# Mutating an antibody Fv against macrophage migration inhibitory factor

The target is macrophage migration inhibitory factor (MIF) from Oscillospiraceae: MPYVQVRVSVPLTQEQIEKLAAETLNSIDLIPGKSAPVTMAEIIPDCNLYFGTVDGEPCAIVDVAANNSPDSTDLKAYSKHVCKALNEIAGIELGRIYIKHHANPEWHTGRMFIE

The starting Fv, with heavy chain (HC) and light chain (LC) each numbered sequentially: VH: DVQLQESGPSLVKPSQTLSLTCSVTGDSITGKVLSWIRKFPGNRLEYMGYVYDEDVKYYNPSLKSRISITRDTSKNQYYLDLNSVTTEDTATYYCANFSLTYWGQGTLVTVSA VL: DIVLTQSPATLSVTPGNSVSLSCRASQSIDNNLHWYQQKSHESPRLLIKYTEILESGIPSRFRGRGRGTRFRLSINSVETEDFGMYFCQQTFSKPRTFGGGTKLEIK

All structures and binding effects described here are computed predictions rather than laboratory measurements.

Trial 1. The predicted effect of LC serine 93 to alanine on binding is neutral. This CDR-L3 residue only grazes MIF Pro32, with or without its hydroxyl, which suggests that the hydroxyl contributes little. Elsewhere, HC Tyr52 loses contact with MIF His81 at no evident cost. The starting design remains the incumbent, the best design so far.

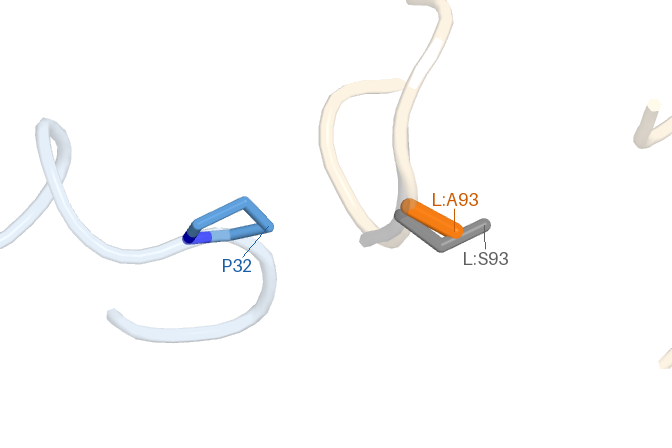
LC serine 93 to alanine beside MIF Pro32, with the old side chain gray, the new one orange and target residues blue. Here and below, any dashes link polar atoms that lie close in one sampled model; the text goes by what most predictions agree on, which may be fewer bonds.

Trial 2. Consider HC lysine 57 to glutamine, which leaves predicted binding about the same. Both side chains sit in CDR-H2 at the fringe of the interface, just brushing MIF Thr73, and the HC Tyr52 contact with MIF His81 again lapses. The lysine has no salt bridge to the target, so its charge is probably dispensable. The mutation is not kept.

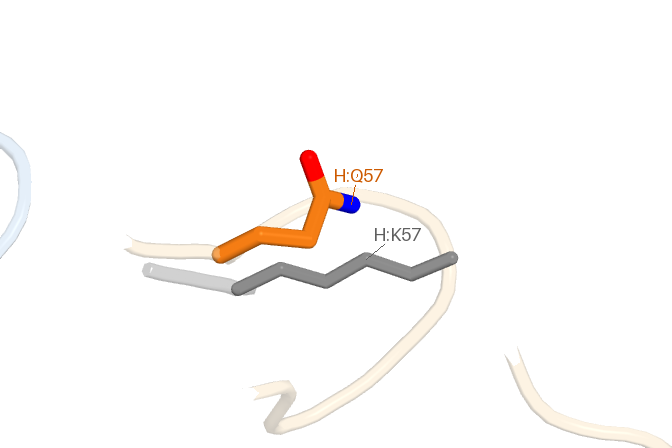
HC lysine 57 to glutamine, with no MIF residue near enough to be drawn.

Trial 3. Together, HC valine 33 to threonine and HC tyrosine 52 to arginine are predicted to make the binder hold MIF far less tightly. In the incumbent, Val33 of CDR-H1 lightly touches MIF Leu30, and Tyr52 of CDR-H2 lies against MIF Lys80 and His81. The variant cannot be placed reliably on the target, so its contacts are unknown. An arginine beside a lysine could be repelled, and threonine is a more polar neighbor for leucine, but the two effects cannot be separated. Both mutations are discarded.

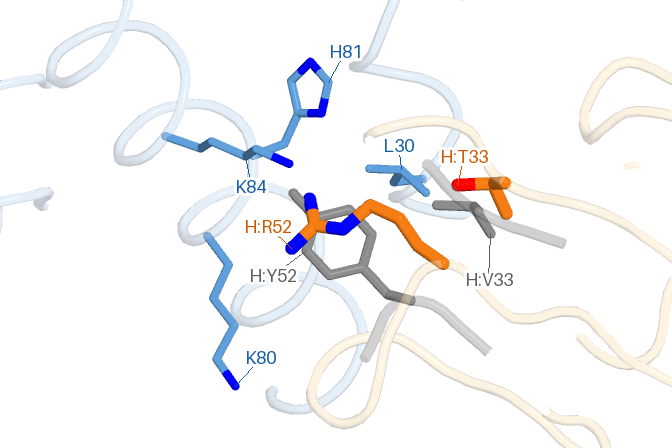
HC valine 33 to threonine and HC tyrosine 52 to arginine, with MIF Leu30, Lys80, His81 and Lys84.

Trial 4. With HC lysine 32 to glutamate and LC isoleucine 53 to tryptophan, predicted binding surpasses that of the incumbent. Lys32 in CDR-H1 has no stable partner, whereas glutamate forms a salt bridge with MIF Lys84. In CDR-L2, isoleucine covers only MIF Pro37, while the broader tryptophan ring also reaches Ala36. In addition, HC Val33 settles against MIF Leu30 and LC Asn31 hydrogen bonds to MIF Ser35, although HC Tyr52 leaves MIF His81. Charge pairing and greater nonpolar coverage are both plausible causes, and neither can be credited alone. The double mutant becomes the incumbent.

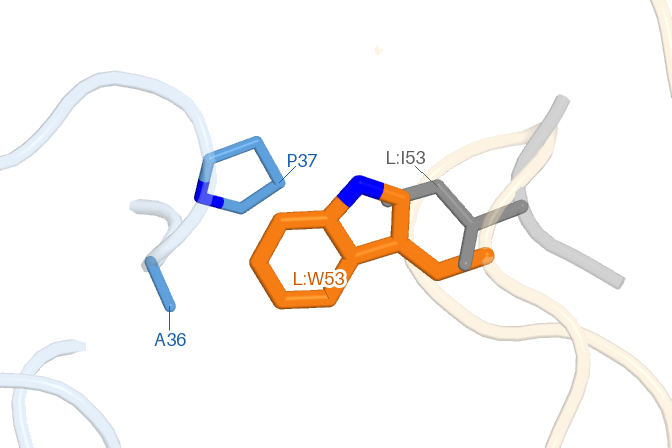
LC isoleucine 53 to tryptophan, with MIF Ala36 and Pro37.

Trial 5. The effect of HC lysine 57 to tryptophan on modelled binding is favorable. Like lysine and glutamine, tryptophan only skims MIF Thr73, so its own contacts do not explain the gain. The differences lie across the interface, where LC Tyr50 adds contact with MIF Ala36 and LC Arg96 forms a salt bridge with MIF Asp29. The bulky ring may act indirectly, by shifting how the Fv sits. Trp57 joins the incumbent.

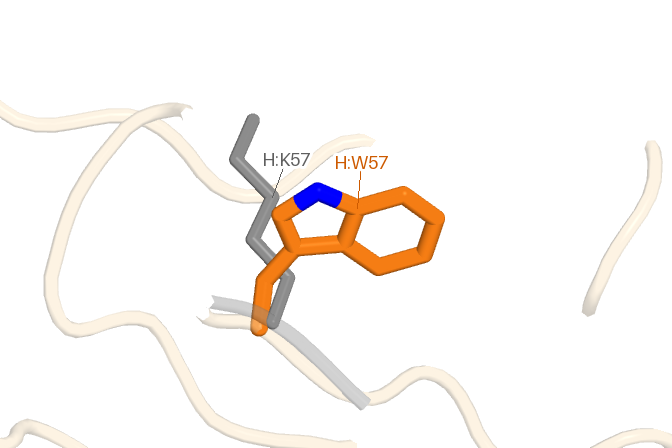
HC lysine 57 to tryptophan, with no MIF residue within drawing range.

Trial 6. Take LC tyrosine 50 to alanine, which is predicted to hurt binding. The tyrosine, in CDR-L2, spreads over Ser35, Ala36 and Pro37 of a MIF loop, while alanine keeps only a faint contact with Ser35. LC Lys49 now reaches MIF Asp29 and Pro37, and HC Ser99 hydrogen bonds to MIF Asp29. However, HC Ser28 loses a hydrogen bond to MIF Glu88, and HC Asp55 a salt bridge to MIF Lys76. The new contacts apparently cannot make up for these losses and the missing ring. Tyr50 stays.

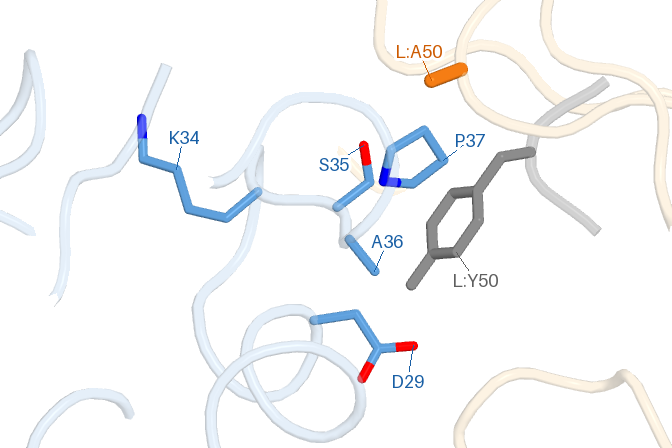
LC tyrosine 50 to alanine, with MIF Asp29 and Lys34 through Pro37.

Trial 7. HC tyrosine 50 to glutamate makes the binder grip MIF less tightly in the prediction. This tyrosine, in CDR-H2, makes only glancing contact with MIF Thr73, Asp74 and Ala77, and glutamate makes none that persists. CDR-H1 also loosens, as HC Ser28 parts from MIF Glu88 and HC Ile29 from MIF Glu23. A carboxylate near MIF Asp74 may be unwelcome, or the ring may support neighboring binder residues. The incumbent is unchanged.

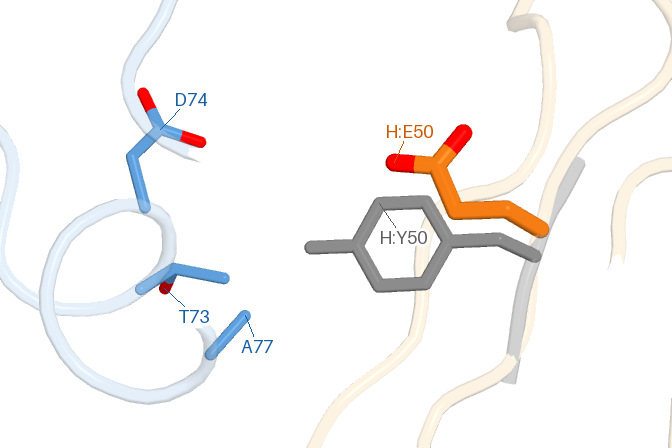
HC tyrosine 50 to glutamate, with MIF Thr73, Asp74 and Ala77.

Trial 8. Predicted binding by the HC phenylalanine 98 to tyrosine variant resembles that of the incumbent. Either ring in CDR-H3 rests against MIF Asp29 and Leu30, and tyrosine adds a hydrogen bond to the Asp29 backbone. Meanwhile, HC Ile29 loses contact with MIF His81, and LC Phe92 no longer nestles against MIF Gly33. A new hydrogen bond need not bring a net gain, since its partners must give up bonds to water. Phe98 is retained.

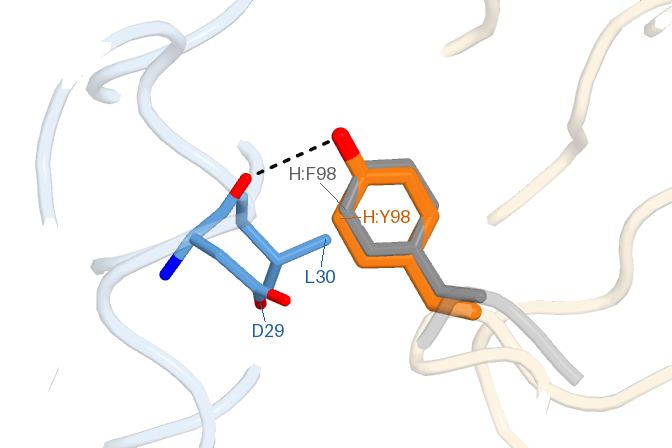
HC phenylalanine 98 to tyrosine, with MIF Asp29 and Leu30.

Trial 9. The computed effect of LC tyrosine 50 to methionine on binding is strongly detrimental. Methionine keeps contact with MIF Ser35 but not with Ala36 or Pro37. The pose shifts, bringing LC Arg67 against MIF Met112 and separating HC Ser28 and Ile29 from MIF Glu88. A flexible hydrophobic chain seems a poor substitute for the flat tyrosine ring, though the local contacts do not explain why it fares worse than alanine. The mutation is dropped.

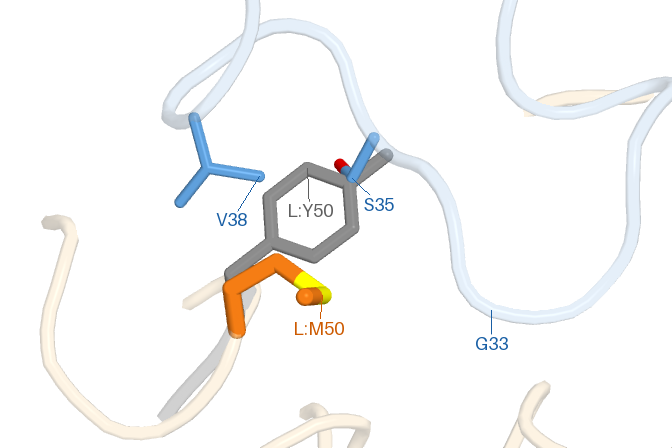
LC tyrosine 50 to methionine, with the old binder overlaid on the new pose and MIF Gly33, Ser35 and Val38 drawn.

Trial 10. Now consider HC tyrosine 50 to glutamate combined with HC tyrosine 52 to phenylalanine, a pair predicted to weaken binding greatly. Glu50 again finds no lasting partner, and the same CDR-H1 contacts with MIF Glu23 and Glu88 disappear, although HC Thr30 gains a hydrogen bond to MIF Lys84. Phe52 still leans on MIF Lys80 but lacks the hydroxyl with which the incumbent's tyrosine bonds to that residue's backbone. Glu50 alone costs less, so phenylalanine appears to add to the penalty in this background, though the lost bond need not be the cause. Neither mutation is kept.

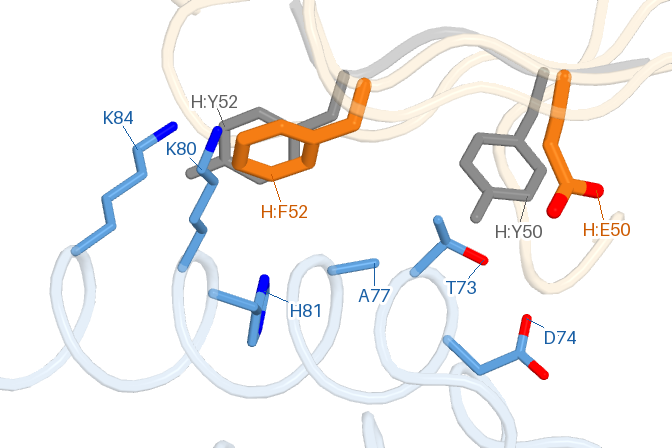
HC tyrosine 50 to glutamate and HC tyrosine 52 to phenylalanine, with MIF Thr73, Asp74, Ala77, Lys80, His81 and Lys84.

Trial 11. With HC phenylalanine 98 to histidine, the binder is expected to hold MIF about as tightly as before. Histidine, like tyrosine, preserves the contacts with MIF Asp29 and Leu30 and hydrogen bonds to the Asp29 backbone. HC Ser28 loses its bond to MIF Glu88, and HC Ile29 its contact with MIF His81. The similar results for all three rings suggest that a flat side chain serves here whatever its polarity. Phe98 remains.

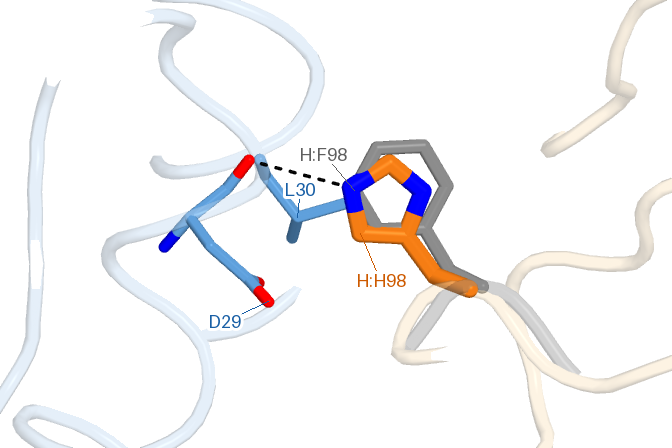
HC phenylalanine 98 to histidine, with MIF Asp29 and Leu30.

Trial 12. For the variant carrying HC aspartate 55 to glycine and LC tyrosine 50 to phenylalanine, predicted binding trails far behind that of the incumbent. Glycine removes the salt bridges from CDR-H2 to MIF Lys76 and Lys80, and may make the loop more flexible. Phenylalanine still covers MIF Ser35 and Pro37 but misses Ala36. Hydrogen bonds from HC Tyr52 to the MIF Lys80 backbone and from HC Ser28 to MIF Glu88 also vanish. Either mutation could be responsible, and both are set aside.

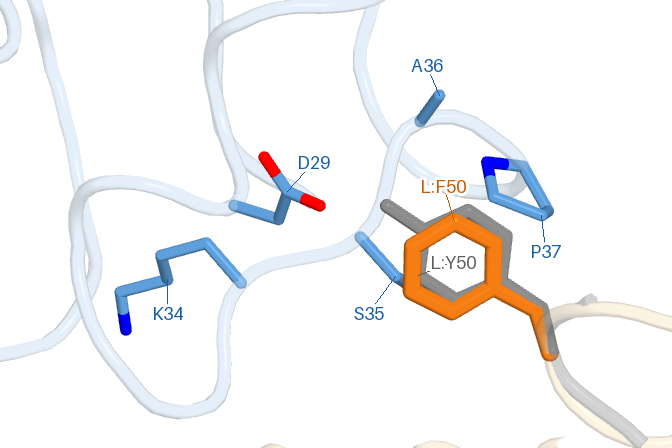
LC tyrosine 50 to phenylalanine, with MIF Asp29 and Lys34 through Pro37.

Trial 13. The effect of HC tyrosine 52 to leucine on predicted binding is favorable. Leucine gives up the hydrogen bond to the MIF Lys80 backbone, but keeps nonpolar contact with that residue and adds contact with Ala77. Nearby, HC Glu32 gains a hydrogen bond to MIF His81. The tyrosine hydroxyl is thus apparently dispensable, and a compact, branched side chain may fit this helix face better than the ring of tyrosine or phenylalanine. Leu52 enters the incumbent.

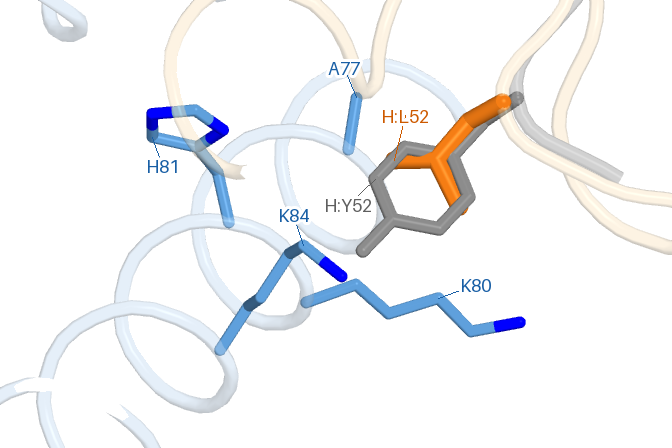
HC tyrosine 52 to leucine, with MIF Ala77, Lys80, His81 and Lys84.

Trial 14. Turn to LC asparagine 32 to serine, which is predicted to impair binding. The asparagine, in CDR-L1, fits against MIF Gly33 and hydrogen bonds to its backbone. The shorter serine only brushes Gly33 and Lys34, probably because it lacks the reach to make that bond. HC Glu32 regains a salt bridge with MIF Lys84 and LC Tyr50 bonds to MIF Asp29, but HC Ser28 and Ile29 lose their respective contacts with MIF Glu88 and Glu23. Asn32 is retained.

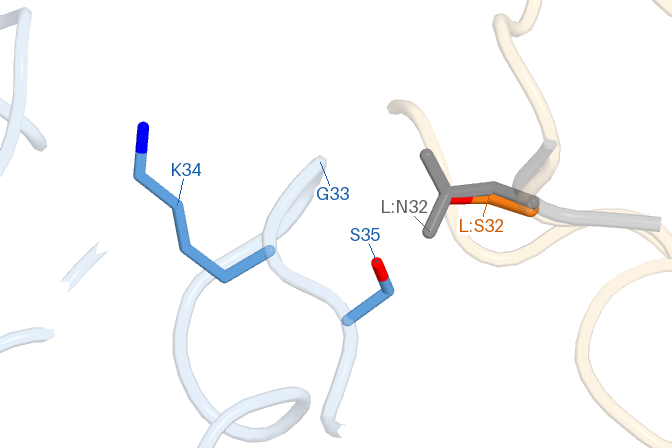
LC asparagine 32 to serine, with MIF Gly33, Lys34 and Ser35.

Trial 15. HC aspartate 55 to isoleucine makes the binder adhere less tightly in the model. Aspartate pairs with MIF Lys76 and Lys80, whereas isoleucine makes no stable target contact, and HC Ile29 also slips off MIF Ala85. This single mutation supports the inference that the lysines favor a negative charge here, which would also account for part of the loss in trial 12. Asp55 stays.

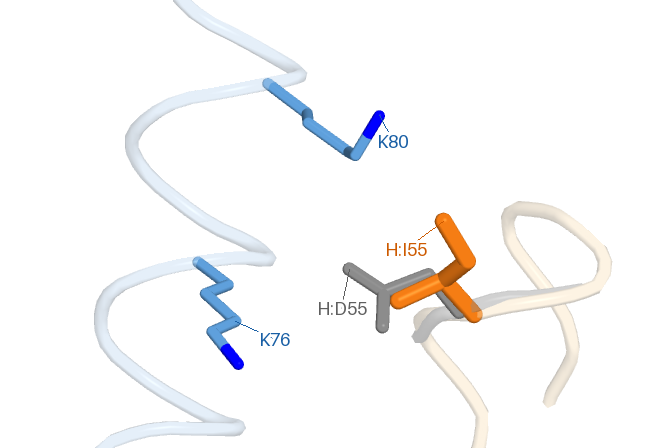
HC aspartate 55 to isoleucine, with MIF Lys76 and Lys80.

The best design is the incumbent from trial 13. It carries HC lysine 32 to glutamate, HC tyrosine 52 to leucine, HC lysine 57 to tryptophan and LC isoleucine 53 to tryptophan. Its interface is modelled with confidence, and it is predicted to bind far better than the starting Fv.

Its sequence is: VH: DVQLQESGPSLVKPSQTLSLTCSVTGDSITGEVLSWIRKFPGNRLEYMGYVLDEDVWYYNPSLKSRISITRDTSKNQYYLDLNSVTTEDTATYYCANFSLTYWGQGTLVTVSA VL: DIVLTQSPATLSVTPGNSVSLSCRASQSIDNNLHWYQQKSHESPRLLIKYTEWLESGIPSRFRGRGRGTRFRLSINSVETEDFGMYFCQQTFSKPRTFGGGTKLEIK

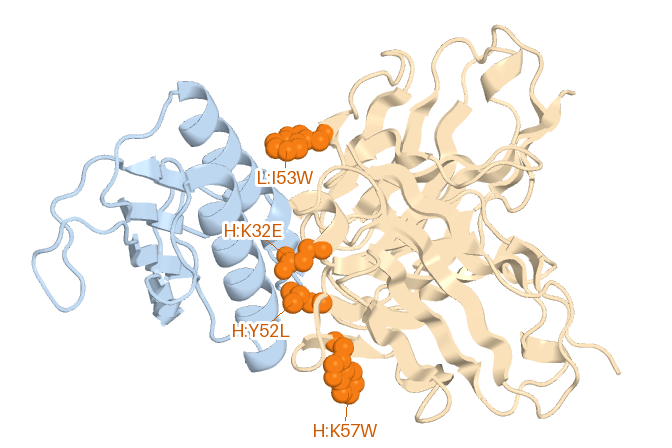
The final complex, with MIF pale blue, the binder pale orange and side chains that differ from the start as orange spheres.

Against the MIF helix bearing Lys76, Lys80 and Lys84, the predictions favor acidic side chains with compact nonpolar ones between them. HC Asp53 and Asp55 pair with lysines, Leu52 and Val56 cover MIF Ala77 and Lys80, and Glu32, tested only alongside LC Trp53, meets MIF His81 and Lys84. HC Ser28 and Ile29 extend the interface to MIF Glu88 and its neighbors.

Along the MIF loop from Pro32 to Pro37, the predictions favor broad rings at LC Tyr50 and Trp53 and an amide at LC Asn32, which joins the backbones of LC Thr91 and Phe92 in bonding to MIF Gly33. LC Lys94 and Arg96 supply positive charge for MIF Asp74 and Asp29. At HC 98, phenylalanine, tyrosine and histidine serve about equally over MIF Asp29 and Leu30, while tryptophan is favored at HC 57 despite minimal direct contact.

The predictions argue against removing the charge at HC 55, shortening LC Asn32, replacing LC Tyr50 with a nonaromatic residue, or placing glutamate at HC 50. Arginine and phenylalanine at HC 52 also merit caution, although each is tested only with a second mutation.